Side-chain replacements in a minibinder against a cyclophilin TM1367-like domain-containing protein

The surface covered by the binder on its target, a cyclophilin TM1367-like domain-containing protein, comprised aromatic side chains borne on strands, prolines in a short helix and a loop, and several charged residues. All structures and effects on binding described here were computed, not measured.

Target sequence: MRICITFNNNITVPAELNDSETARKIQDALPLAGRVNTWGHEIYFSIPVKAGLEKGATEVMEIGDIAYWPPGHALCLFFGPTPASVDDKPRAASPVNKIGRFEADSHILKQVPDGARVEIKEA

Starting binder, 63 residues: MSIRLSRRRVKEIFLRALKMLAELLQEMEEEGDGDDEEAREFILEVIKKMRKEFQEFEEKYEQ

In the starting model, the binder's first helix lay against target residues P71, H73, P83 to S85 and A93, and its second helix covered W39, Y44 and W69. Each mutant was made from, and compared with, the best design so far, initially this starting sequence.

Relative to the starting design, K19L/F54L left predicted affinity about unchanged. In the first helix, binder K19 had formed a salt bridge with target E59, whereas the leucine rested against target S94. In the second, L54 met target P83 as the phenylalanine had. The salt bridge between binder K52 and target D114 also disappeared. The contacts did not show what offset these losses, and neither replacement was kept.

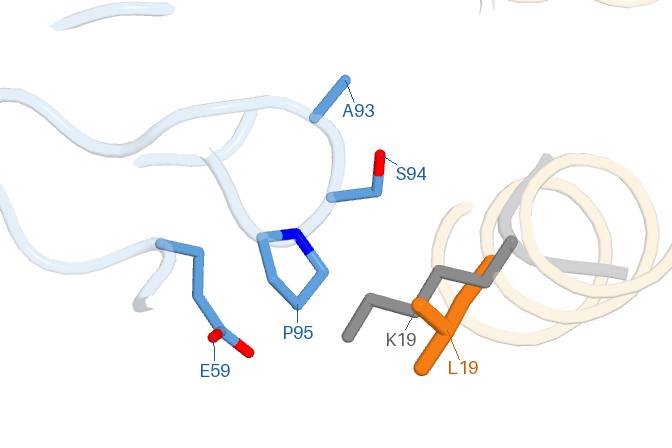
Binder replacement K19L near target E59, A93, S94 and P95, with the old side chain in gray, the new one in orange and target residues in blue. The close-ups each come from a single predicted structure, whose polar contacts are dashed; the text goes by what most predictions agree on, which may be fewer bonds.

For L25M/Q26M, the predicted result was improved binding. Binder Q26, in the first helix, had only grazed target L53 and P70, but methionine packed against both and against P71. Its neighbor at position 25 loosened its contact with that proline. Elsewhere, binder K19 reached target S94, and binder K52 gained a hydrogen bond to target T38. A flexible nonpolar chain at position 26 plausibly suited the leucine and proline patch, although neither replacement was tested alone. Both were carried forward.

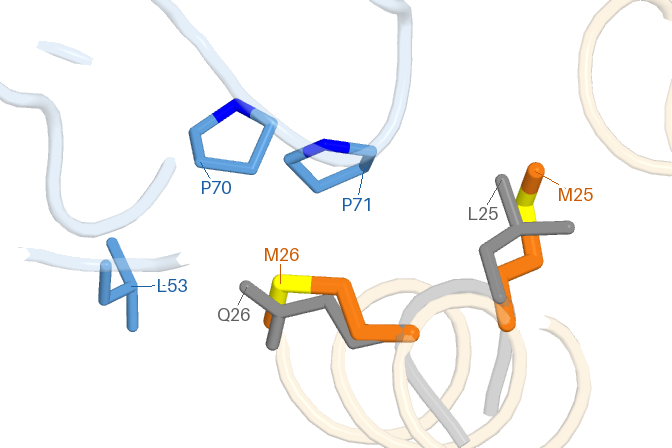
Binder replacements L25M/Q26M with target L53, P70 and P71.

The next change, E29D, was computed to stabilize binding. Glutamate at this first-helix position had hydrogen-bonded to target H73. Aspartate, one methylene shorter, preserved that bond and also lay against target K50 and H73. Binder R40 gained a hydrogen bond to the same histidine and binder M25 settled onto target P71, while binder I47 drew away from target W69. The shorter acid probably fitted this polar spot more closely, and it was retained.

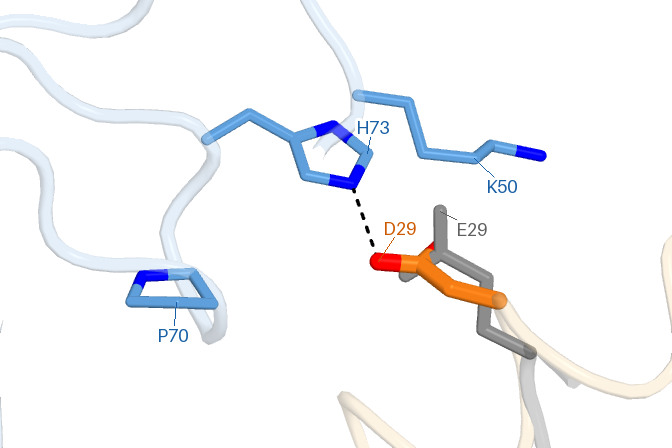
Binder replacement E29D with target K50, P70 and H73.

When A22W/Q55V was compared with the best design so far, its predicted binding was much worse. Binder A22 had sat against target P71, while Q55, in the second helix, had contacted target W39 and P83 and hydrogen-bonded to the G40 backbone. The mutant could not be placed reliably on the target. Tryptophan may have been too bulky, and a valine side chain cannot form hydrogen bonds, but the two effects were inseparable. The pair was discarded.

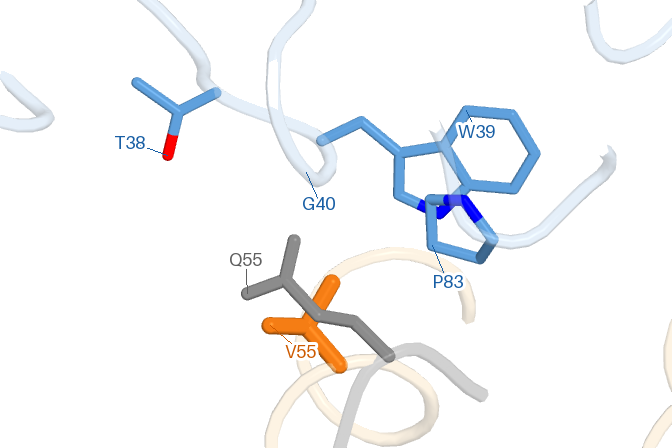
Binder replacement Q55V with target T38, W39, G40 and P83.

With K52R/F54L, the binder was predicted to hold the target less tightly. Binder K52, in the second helix, had made hydrogen bonds to the backbone and side chain of target T38 and a salt bridge with D114. Arginine, despite its equal charge, merely brushed target W39. Binder L54 still met target P83, and new packing elsewhere on target W69, P83 and A93 did not compensate. Loss of the lysine's polar network was a plausible but unisolated cause, and the mutant was dropped.

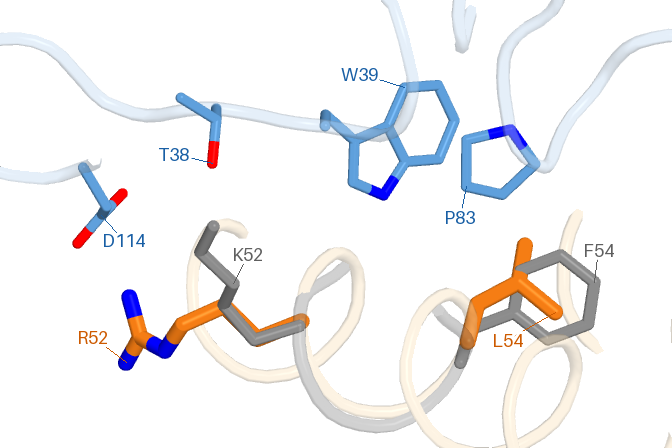
Binder replacements K52R/F54L with target T38, W39, P83 and D114.

Against the best design so far, F54D sharply lowered predicted affinity. The binder's phenylalanine had rested on target P83, and with aspartate no dependable arrangement of the complex emerged. A short carboxylate offers little nonpolar surface and is costly to remove from water, which probably made it a poor partner for the proline ring. F54 stayed.

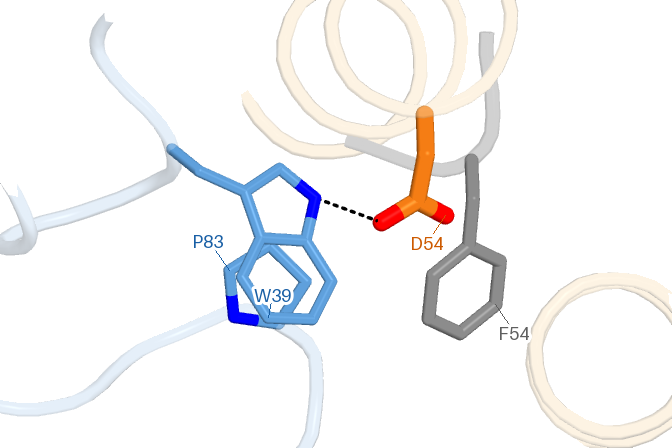
Binder replacement F54D with target W39 and P83.

The computed outcome of R51E was far poorer binding. From the second helix, binder R51 had packed against target W39, Y44 and W69 and formed a salt bridge with E42. Glutamate kept the backbone hydrogen bond and packing with W39 and hydrogen-bonded to Y44, but lost the other aromatic packing and the salt bridge. Charge reversal probably also brought repulsion from target E42. The arginine was kept.

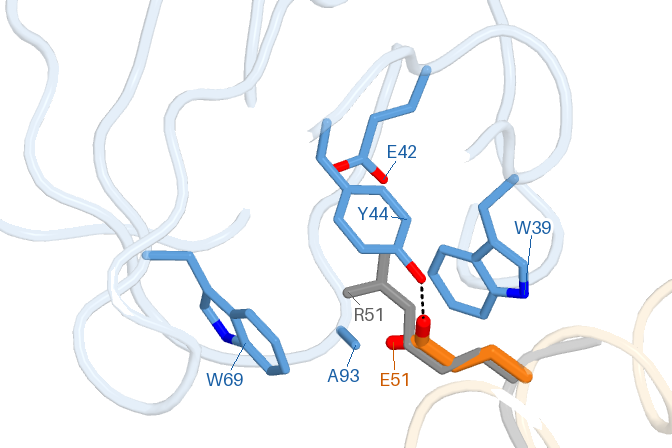
Binder replacement R51E with target W39, E42, Y44, W69 and A93.

The replacement D29Q was predicted to be strongly destabilizing for binding. Like aspartate, glutamine touched and hydrogen-bonded to target H73, but it gave up the contact with target K50 and bonded to the P71 backbone. Binder I47 also returned to target W69. The added contacts evidently did not suffice, suggesting that short reach, negative charge near the target lysine, or both mattered more. D29 remained.

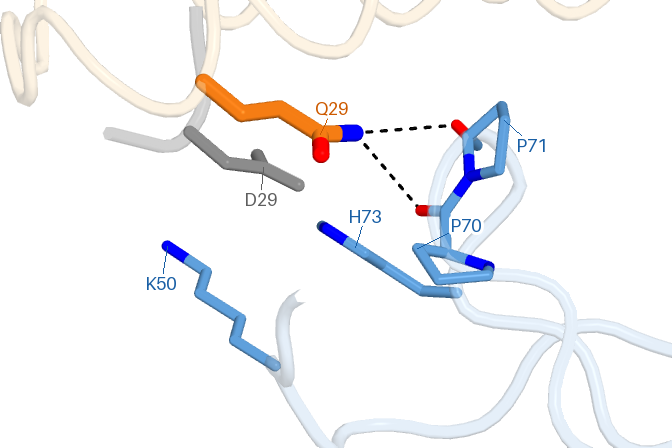
Binder replacement D29Q with target K50, P70, P71 and H73.

The R16E/I47D mutant was assessed against the best design so far, and its modelled binding was better. Binder position 16, in the first helix, had no lasting target contact in either form. In the second helix, D47 packed against target W69, which isoleucine had only skimmed. Binder M25 and L44 also closed onto W69, binder L18 shifted from target A93 to W39, and binder K48 left target Y44. Fuller coverage of the two tryptophans may explain the gain, though neither replacement could be credited alone. Both were adopted.

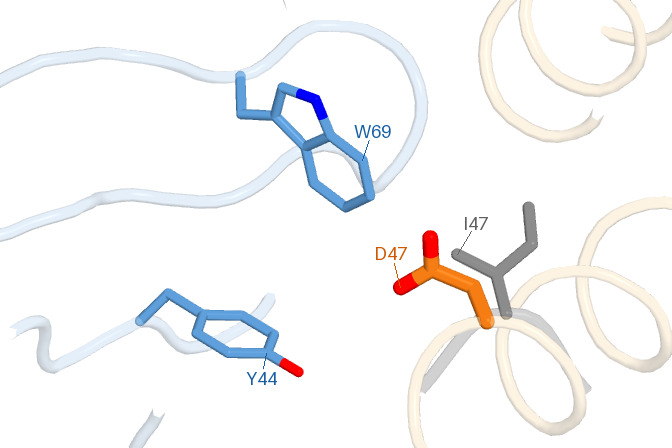
Binder replacement I47D with target Y44 and W69.

Carrying E37Y/F54H, the binder was expected to bind less tightly. In the second helix, binder E37 had been marginally in contact with target H73, and tyrosine found no stable partner. Binder F54 had by then covered both target W39 and P83, whereas the more polar histidine scarcely reached P83. Binder L44 and D47 lost target W69, and binder M26 lost target P70. This general loosening was consistent with the decline, and the mutant was set aside.

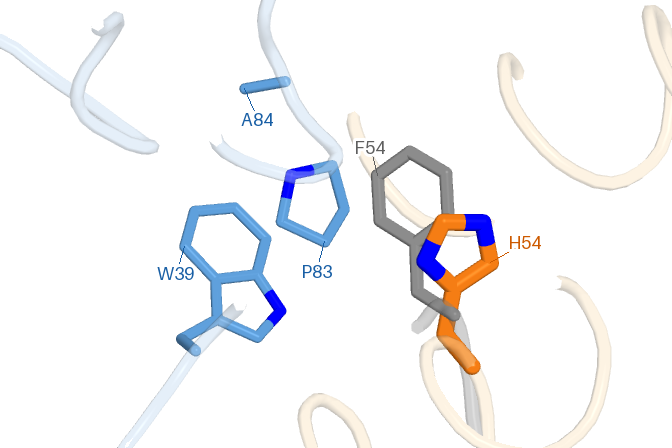
Binder replacement F54H with target W39, P83 and A84.

With the best design so far as the baseline, M26F/F54Y/Q55A greatly reduced computed affinity. Of target L53, P70 and P71, the rigid ring of binder F26 retained only P70. Binder Y54 held target P83 but not W39, and A55 barely reached either and lacked the hydrogen bond to target G40. Binder K52 also lost its bonds to target T38, and binder D47 its contact with target W69. The losses could not be assigned to one replacement, and none was kept.

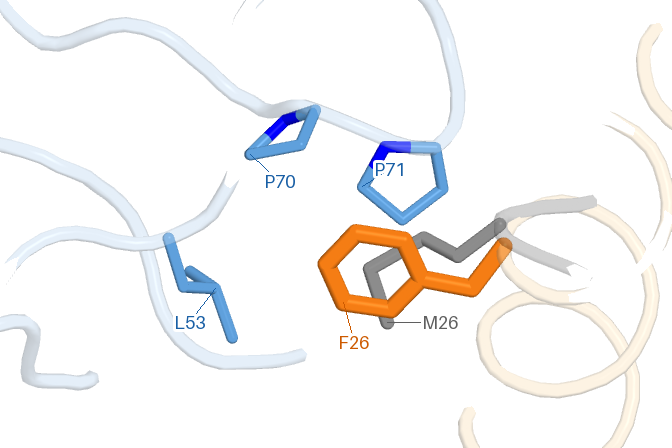
Binder replacement M26F with target L53, P70 and P71.

For K11H, the prediction was essentially unaffected binding. Binder K11, in the first helix, had hydrogen-bonded to the backbone of target S85, while histidine only lightly touched target P83. That bond apparently contributed little, perhaps because water could substitute for it. The design retained K11.

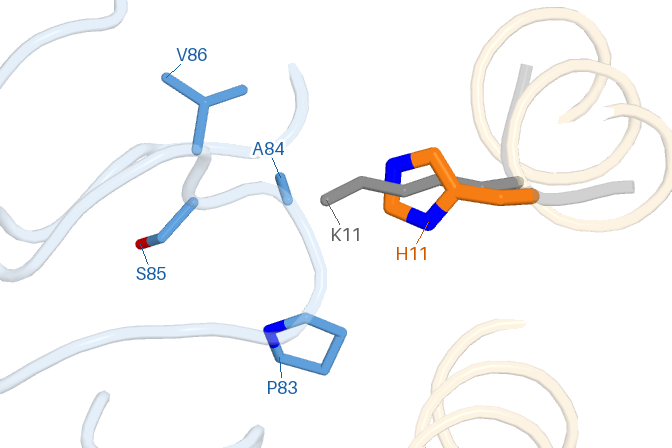
Binder replacement K11H with target P83, A84, S85 and V86.

The combination R40N/F54V was computed to destabilize binding. Binder R40, in the second helix, had bonded to the backbone of target P71 and leaned on H73, whereas asparagine made no persistent contact. Valine at binder position 54 hardly reached target W39 and P83. Binder K11 and L44 lost target S85 and W69, respectively, although binder L15 gained target W39 and binder D29 formed a salt bridge with target K50. Either new side chain may have been too short, and neither was retained.

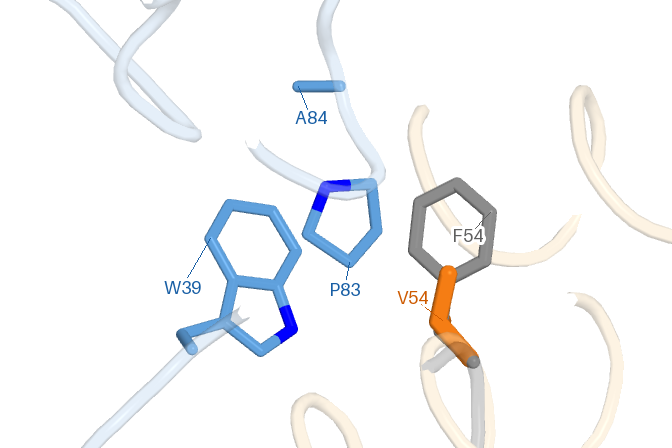
Binder replacement F54V with target W39, P83 and A84.

Set against the best design so far, D36A/F42E/F54L had better predicted binding. All three positions lay in the binder's second helix, but 36 and 42 made no steady target contact before or after. Binder L54 kept target P83 while giving up W39, and binder M26 lost target P70. The contacts therefore did not explain the improvement, which belonged to the combination as a whole. All three replacements were carried forward.

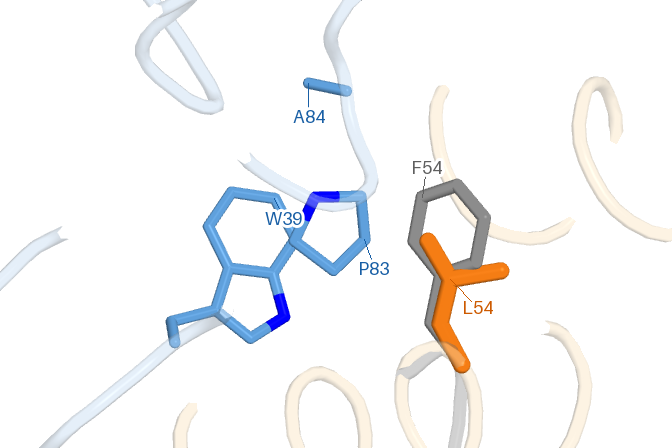
Binder replacement F54L with target W39, P83 and A84.

With K11H on this new background, the binder was predicted to bind about as tightly. The lysine had hydrogen-bonded to the backbones of target P83 and S85. Histidine kept only the P83 bond, and binder E58 came to rest on that proline. The S85 bond again seemed dispensable, but without a gain the replacement was not adopted.

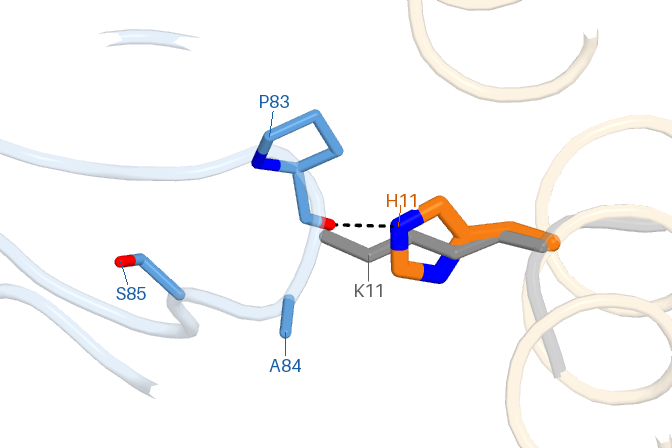
Binder replacement K11H with target P83, A84 and S85.

Relative to the best design so far, K11F/L15I/A22R, all in the first helix, lowered predicted affinity by a wide margin. Binder F11 lost the lysine's bonds to target P83 and S85, and I15 lost the leucine's contact with target A84. Binder R22 extended beyond target P71 to W69 and A93, bonding to the A93 backbone. Meanwhile binder K19 lost target A93 and E59, and binder L18 lost target W39, although packing on target P70 and Y44 returned. The arginine may have displaced its neighbors, but its effect was not isolated. The mutant was rejected.

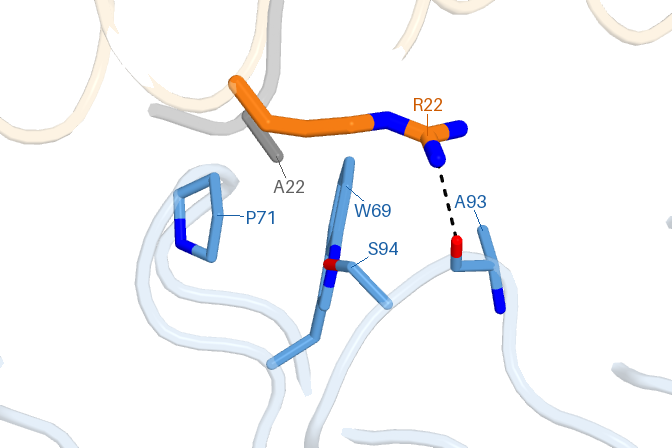
Binder replacement A22R with target W69, P71, A93 and S94.

The best design overall carried R16E/L25M/Q26M/E29D/D36A/F42E/I47D/F54L. Its interface was modelled with confidence, and its predicted binding was far better than that of the starting design.

Final binder: MSIRLSRRRVKEIFLEALKMLAELMMEMDEEGDGDAEEAREEILEVDKKMRKELQEFEEKYEQ

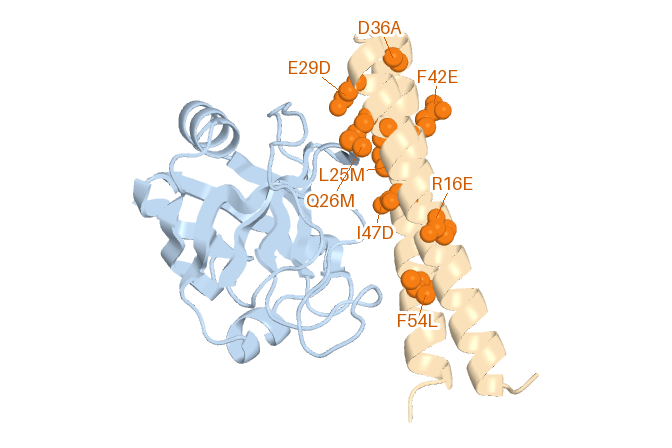
The whole final complex, with the target in pale blue, the binder in pale orange and side chains that differ from the start as orange spheres.

Taken together, the predictions favored a binder that covered the target's aromatic residues and prolines while pairing with nearby polar groups. Single replacements gave the firmest evidence. They supported arginine at binder position 51, against target W39, Y44, W69 and E42, and aspartate at 29, beside target K50 and H73. Glutamate at 51, glutamine at 29 and aspartate at 54 were each strongly disfavored. Position 54 was suited by a sizeable nonpolar side chain, phenylalanine or leucine, on target P83, while position 11 accepted lysine or histidine.

Less directly, the combined mutants favored methionines at binder positions 25 and 26 around target L53, W69 and P71, and aspartate at 47 on target W69, together with glutamate at 16. They also favored keeping binder R40, K52 and Q55, whose long polar side chains hydrogen-bonded to target P71, T38 and G40, respectively. Combinations that enlarged binder A22, shortened residue 40 or 55, or exchanged K52 for arginine were all predicted to weaken binding.